The target is a STAS/SEC14 domain-containing protein from Sorangium, and the sequence here may be just one domain of it. The site takes in its N-terminal strands, the adjoining loops and the end of a neighbouring helix.

Target sequence: MLELLRNAHHTVTIDPVSQIARVTRSALPSESVAQFEELWMEVSRALDRVDRHRLCLLIDLRAAVGRNDPQFEAAMQRIRPPVMGRFRRVAILVRTTAGALQIQRHFREDGIDRMIGSDEARLLDYLREAPARVR

The starting binder, a 118-residue nanobody: QVQLQESGGGLVQAGGSLRLSCAASAAGITPNWLGWYRQAPGKERAAAAAASSEGILRAADSVKGRFTISRDNAKNTVYLQMNSLKPEDTAVYYCAAWVLTDYLRTYWGQGTQVTVSS

Structure prediction before any mutation:
């Protein structure tokens, strides 16, 4: 794994074999909405060090503590485009099916092609299912 | 600038072995990863194996146990030992280098043909 970022909240790695960028969120909660947004923008800057359109993205949120606060939901909407944009495909791995449905509700309006689920193998198959590639 | 020189491809009978080499020439740069991809006729290019500059080795499930990757950092060279070759291993094999500076860049070799006859 090639490591782009490691801090208390996020690890960002790239697997040259699968050509998947992985963002892993720890269980450590954010101290504020401002910190939450800043930490995700740090992830976005790390991902900007790579050619995103040649990679797929897996965001692993299984350890993350869920937040329902409208302020955190609004912040999540703001960070989604800079974090997830321009990848070939995006998958979001969550602990439970209920969590997947909650996140999916927010995604239907941003136009990003993605899959959300709790089955890592199925998500990895989705990311590896490439349409015919040109060189 | 990284240039990749592949060698060692060719024609071999099923059950045989080949060893591929890829030398990376890069002024003052050690690629973070060097590896091999392959493209069989009518198929997409897929990773076979890769080695990090720090000694981490990765291989695709399809070649585990048959292909062994090794890397010599002093020579910036990666080797792919291919044993127990099958006709399904017939492909163009491409060397690839991943170099992280302020931006991650991927470099490709021109490819070397491996043909496994039954």
């Amino acid at each position: 794994m090639l490591e782009l970022l490691r801090n208390a909240h996020h690890t960002v790695t790239i697997d040259p074999v699968s050509q998947i960028a992985r963002v892993t969120r720890s269980a450590l909660p954010s101290e504020s909405v401002a910190q939450f947004e800043e930490l995700w923008m740090e992830v976005s800057r790390a991902l900007d060090r790579v050619d995103r359109h040649r990679l797929c993205l897996l965001i692993d949120l299984r350890a993350a503590v869920g937040r329902n606060d409208p302020q955190f939901e609004a912040a999540m909407q703001r960070i989604r485009p800079p974090v997830m944009g321009r990848f070939r495909r995006v998958a979001i791995l969550v602990r439970t099916t209920a969590g997947a449905l909650q996140i999916q509700r927010h995604f239907r309006e941003d136009g990003i092609d993605r899959m959300i689920g709790s089955d890592e193998a199925r998500l990895l198959d989705y990311l590896r299912e490439a349409p015919a590639r040109v060189r | 600038q990284v240039q990749l020189q592949e060698s060692g491809g060719g024609l071999v009978q099923a059950g045989g072995s080949l060893r591929l080499s890829c030398a990376a020439s890069a002024a003052g740069i050690t690629p973070n990863w060097l590896g091999w991809y392959r493209q069989a006729p009518g198929k997409e290019r897929a990773a076979a194996a890769a080695a990090s500059s720090e000694g981490i080795l990765r291989a695709a499930d399809s070649v585990k146990g048959r292909f062994t990757i090794s890397r010599d950092n002093a020579k910036n060279t990666v080797y792919l030992q291919m044993n127990s070759l099958k006709p399904e291993d017939t492909a163009v094999y491409y060397c690839a280098a991943w170099v992280l500076t302020d931006y991650l860049r991927t470099y490709w070799g021109q490819g070397t043909q491996v043909t496994v006859s039954s």

All structures and binding outcomes here are computed, with no experimental measurements behind them. Numbering runs sequentially along each chain, not by an antibody scheme.

## Round 1: Asn32 and Leu100

The starting design, our first lead, takes two mutations: asparagine 32 to isoleucine in CDR1 and leucine 100 to tryptophan in CDR3. Asn32 rests on target Leu2, and Leu100 on target Leu4 and Arg49.

Binding drops, per the model. No reliable pose emerges, so neither mutation can be singled out.

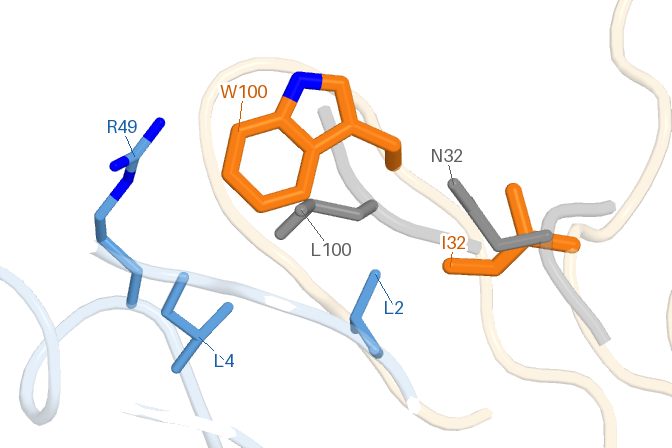
Asparagine 32 to isoleucine and leucine 100 to tryptophan, with old side chains gray, new ones orange, and target Leu2, Leu4 and Arg49 blue. Dashes in these pictures mark polar contacts in a single prediction; only those that persist from model to model count as bonds in the text.

## Round 2: Trp33

Next is tryptophan 33 to isoleucine in CDR1, where the indole covers target Met1, Leu2 and Pro16.

The binder is predicted to hold the target less firmly. Its placement is uncertain, leaving no contacts to explain the loss.

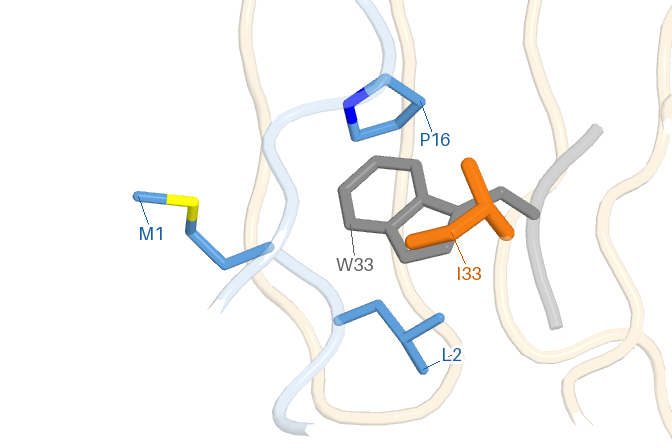
Tryptophan 33 to isoleucine, with target Met1, Leu2 and Pro16.

## Round 3: Tyr103

The mutation is tyrosine 103 to tryptophan in CDR3. The tyrosine lies against target Arg49, Val50 and Asp51, hydrogen bonding to the Asp51 backbone.

Introducing tryptophan lowers predicted affinity, with no dependable pose. The bulkier ring may fit poorly against this polar stretch of backbone.

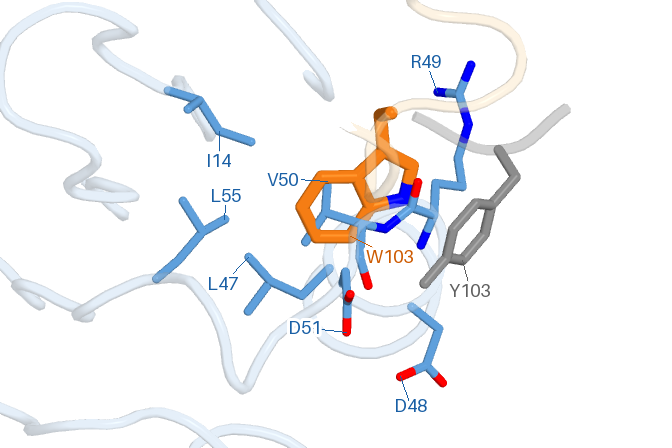
Tyrosine 103 to tryptophan, laid onto the earlier pose near target Asp48, Arg49, Val50 and Asp51.

## Round 4: Leu104

Leucine 104 to alanine shortens a CDR3 residue that touches target Leu2 and Val50 and shares a backbone-to-backbone hydrogen bond with target Arg49.

Modelled binding appears diminished, and the binder has no clear placement. Alanine could still make the backbone bond, so lost hydrophobic packing is the likelier cause.

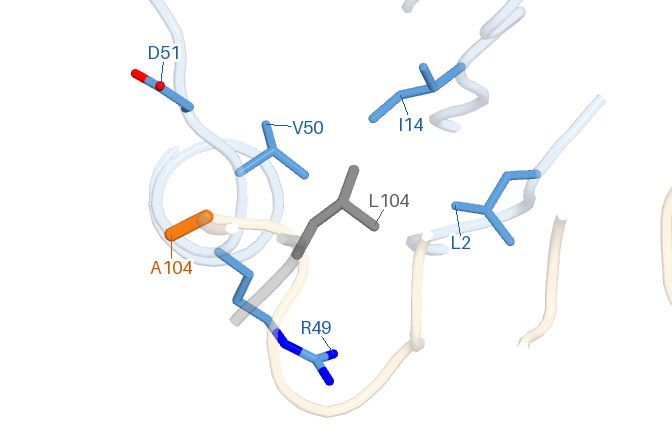
Leucine 104 to alanine, with target Leu2, Ile14, Arg49, Val50 and Asp51.

## Round 5: Thr106

Threonine 106 to isoleucine changes a CDR3 residue with no consistent target contact.

Binding rises sharply, per the model, and this becomes the current lead. Ile106 has no consistent contact either, so the interface does not explain the gain. An effect on the shape of CDR3 is one possibility.

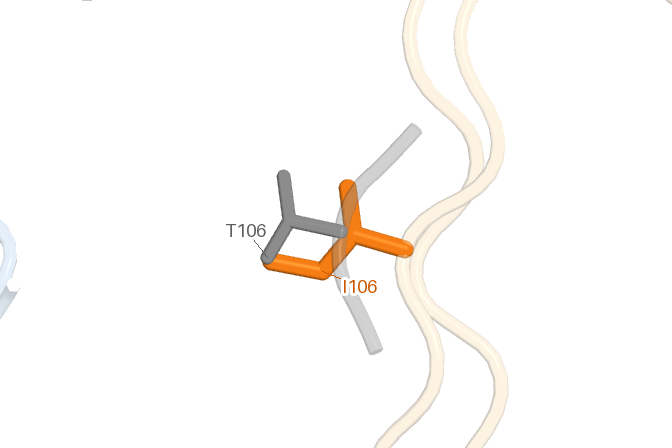
Threonine 106 to isoleucine, with no target residue near enough to draw.

## Round 6: Trp33

This round changes tryptophan 33 to leucine. In this model of the current lead, the tryptophan rests on target Pro16.

With leucine, the binder is expected to hold the target less firmly. Leu33 touches both Leu2 and Pro16 on the target, so the contacts offer no obvious reason.

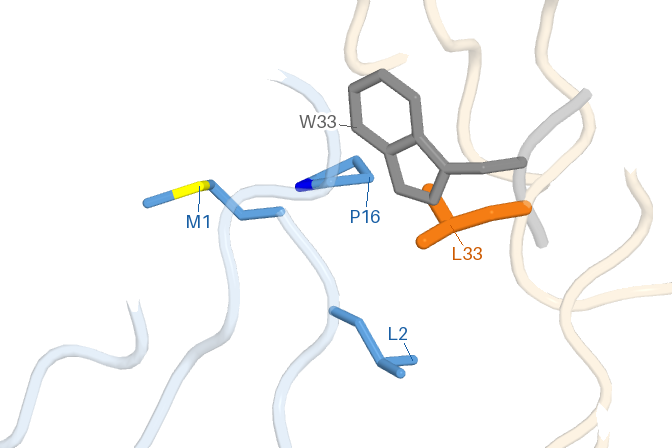
Tryptophan 33 to leucine, with target Met1, Leu2 and Pro16.

## Round 7: Asn32 and Arg58

Asparagine 32 to lysine comes with arginine 58 to tyrosine. Asn32 touches target Leu2, while Arg58, in CDR2, forms a salt bridge with target Asp15 and leans on Val17.

Introducing the pair greatly lowers predicted affinity and leaves no trustworthy pose. Tyrosine cannot supply the salt bridge, a plausible cause, though the lysine may also contribute.

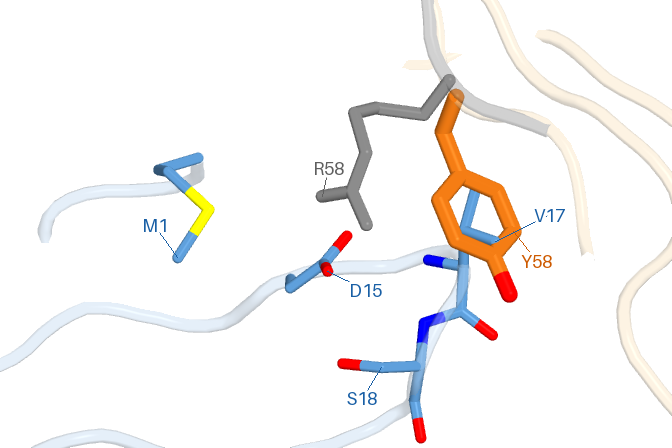
Arginine 58 to tyrosine, laid onto the earlier pose near target Met1, Asp15, Val17 and Ser18.

## Round 8: Ala50 and Ala59

Alanine 50 to tryptophan and alanine 59 to phenylalanine enlarge two CDR2 residues that only graze target Val17.

Computed binding appears diminished. Trp50 reaches target Pro16, while Phe59 finds no regular partner. One or both rings may be awkward to accommodate.

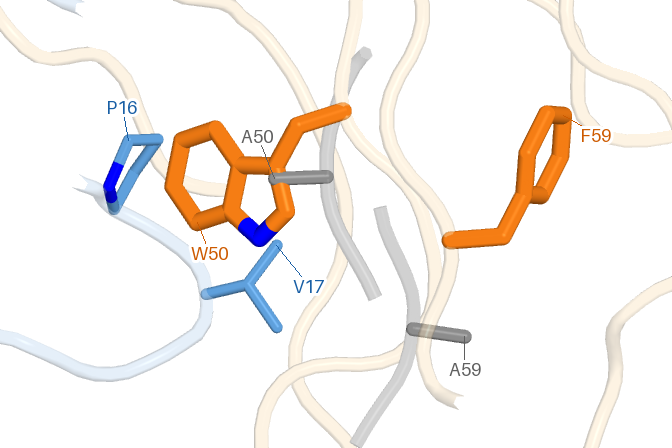
Alanine 50 to tryptophan and alanine 59 to phenylalanine, with target Pro16 and Val17.

## Round 9: Arg58 and Trp98

Arginine 58 to tyrosine is now paired with tryptophan 98 to isoleucine. Arg58 engages target Asp15 and Val17, and Trp98, in CDR3, sits on target Ile14 and Pro16.

Binding drops steeply, per the model, without a credible pose. Losing the charge pair, the broad aromatic surface or both could account for it.

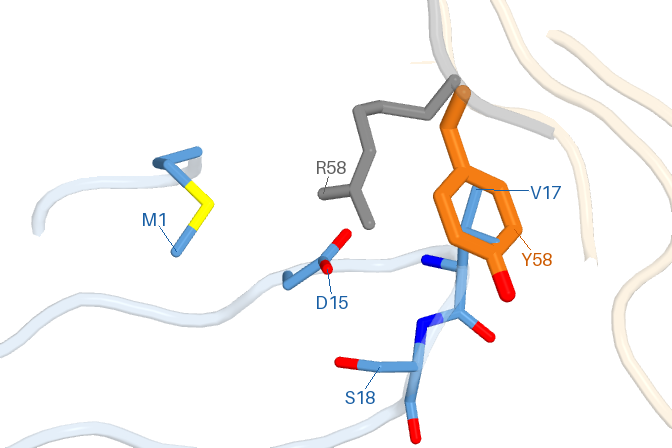
Arginine 58 to tyrosine, overlaid on the earlier pose beside target Met1, Asp15, Val17 and Ser18.

## Round 10: Tyr103

Tyrosine 103 to arginine replaces a ring that, in the current lead, lies against target Arg49.

With arginine, the binder is predicted to hold the target more firmly, and the mutation is kept. Arg103 hydrogen bonds to the backbone of target Asp48. A flexible, positive donor probably suits this helix end, near target Asp48 and Asp51, better than tyrosine or tryptophan.

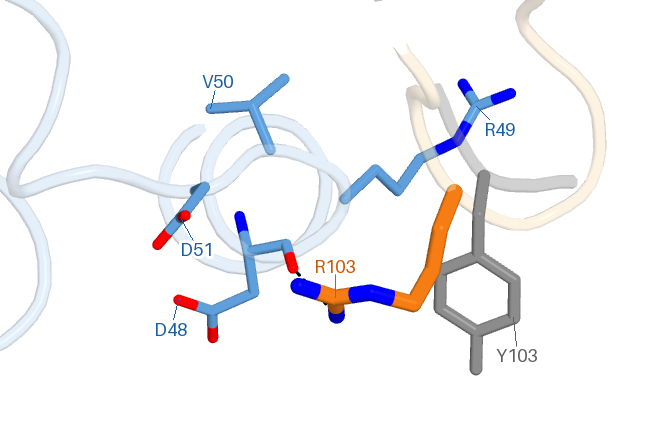
Tyrosine 103 to arginine, with target Asp48, Arg49, Val50 and Asp51.

## Round 11: Trp33 and Arg105

Tryptophan 33 to isoleucine is combined with arginine 105 to lysine. Here Trp33 is modelled against target Met1, Leu2 and Pro16, while Arg105, in CDR3, has no persistent contact.

Introducing both raises predicted affinity, and both join the current lead. Ile33 touches only target Pro16, and Lys105 gains no partner. Binder Ala50 now meets target Pro16, and binder Trp98 trades target Gln19 for Leu2.

That repacking may help, but isoleucine alone fares worse in round 2. The difference could lie in Lys105 or in the Ile106 and Arg103 background.

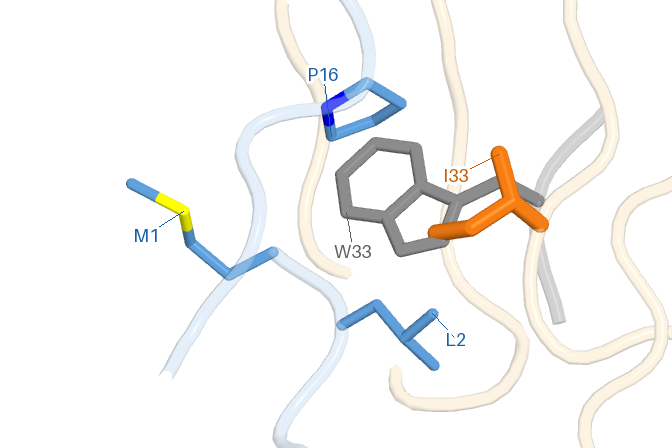
Tryptophan 33 to isoleucine, beside target Met1, Leu2 and Pro16.

## Round 12: Ala50 and Leu100

The mutations are alanine 50 to asparagine and leucine 100 to aspartate. Ala50 touches target Pro16, and Leu100 touches target Leu2, Leu4 and Arg49.

In their presence, modelled binding appears greatly diminished, with no settled pose. Polar groups are costly to bury against proline and leucines, which may explain the loss at either position.

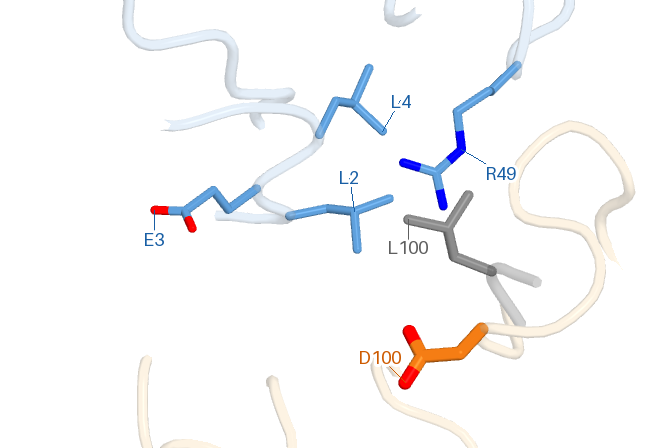
Leucine 100 to aspartate, laid onto the earlier pose near target Leu2, Glu3, Leu4 and Arg49.

## Round 13: Asn32 and Ser52

Asparagine 32 to aspartate accompanies serine 52 to alanine. Asn32 rests on target Leu2, and Ser52, in CDR2, just brushes target Met1.

Binding falls sharply, per the model, and the complex cannot be placed reliably. A charge beside target Leu2 may be unfavorable, but the serine change is not tested separately.

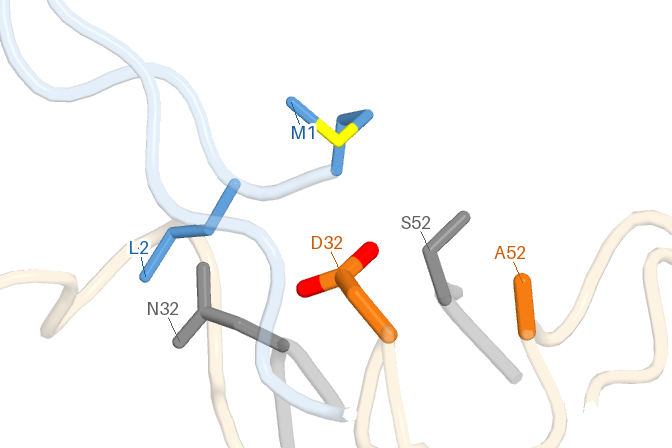
Asparagine 32 to aspartate and serine 52 to alanine, with target Met1 and Leu2.

## Round 14: Asp102

Aspartate 102 to asparagine neutralizes a CDR3 residue whose backbone hydrogen bonds to target Arg49.

The binder is predicted to hold the target about as firmly, and the current lead keeps aspartate. Asn102 makes the same backbone bond, which probably explains why the swap matters little.

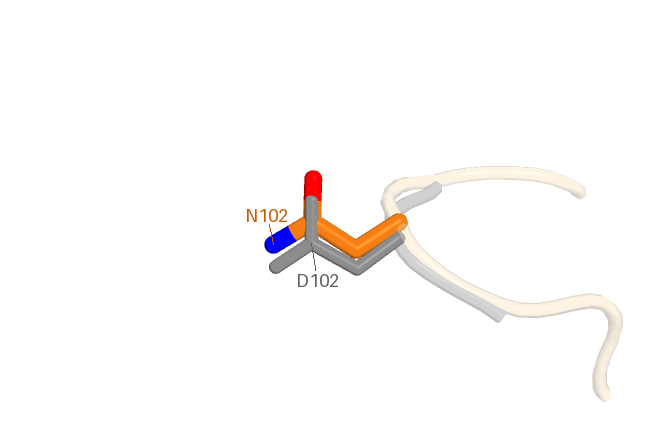
Aspartate 102 to asparagine, with no target residue near enough to draw.

## Round 15: Arg58

Arginine 58 to glycine removes the side chain that pairs with target Asp15 and lies along Val17.

Introducing glycine greatly lowers predicted affinity. Gly58 only skims target Val17. Elsewhere, binder Glu44 leaves target Ala132 for a salt bridge with target Arg88, binder Leu57 meets target Pro16, and binder Trp98 loses target Leu2. This single mutation suggests that Arg58 anchors the pose, consistent with rounds 7 and 9, though glycine's flexibility may also matter.

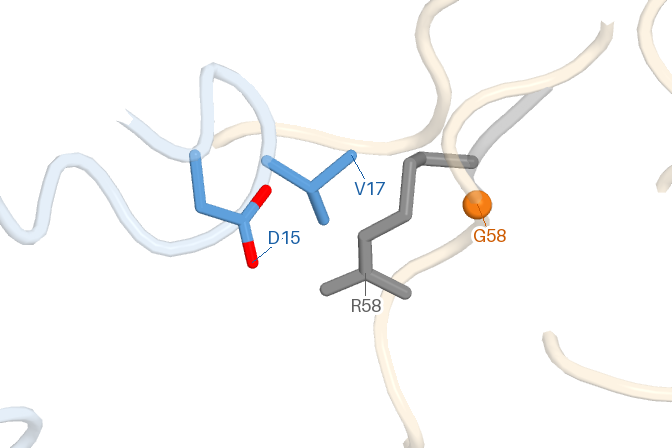
Arginine 58 to glycine, with target Asp15 and Val17.

## What the predictions favor

The best design carries tryptophan 33 to isoleucine, tyrosine 103 to arginine, arginine 105 to lysine and threonine 106 to isoleucine. Its predicted binding is far better than the starting design's, with moderate confidence in the modelled interface.

Final sequence: QVQLQESGGGLVQAGGSLRLSCAASAAGITPNILGWYRQAPGKERAAAAAASSEGILRAADSVKGRFTISRDNAKNTVYLQMNSLKPEDTAVYYCAAWVLTDRLKIYWGQGTQVTVSS

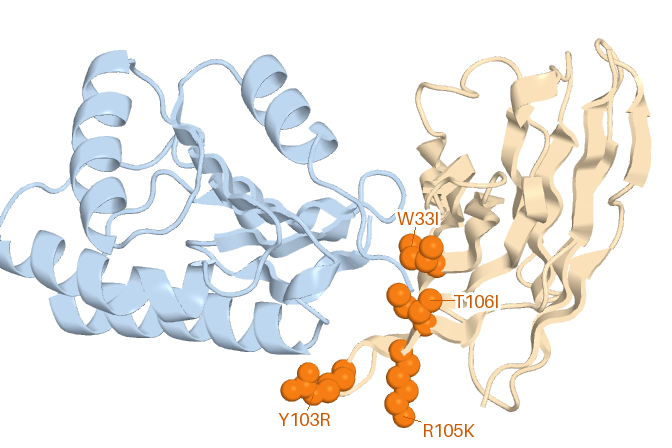
The final complex, with the target pale blue, the binder pale orange and side chains that differ from the start as orange spheres.

The predictions favor a hydrophobic core, with binder Trp98, Leu100 and Leu104 covering target Leu2, Leu4, Ile14, Pro16 and Val50. Around it, they favor arginine at 58 to pair with target Asp15, and arginine at 103 to reach the target Asp48 backbone. The backbones of binder residues 101, 102 and 104 hydrogen bond to target Arg49, and framework Tyr37 bonds to the target Pro16 backbone.

Isoleucine is strongly favored at 106 despite lacking a regular contact, whereas at 33 it is favored only alongside the other retained mutations. The models argue against removing Arg58, trimming Leu104, or placing leucine at 33 or tryptophan at 103. More tentatively, since these come from paired mutations, they disfavor replacing Asn32, shrinking Trp98, adding charge or bulk at 100, and enlarging Ala50 or Ala59.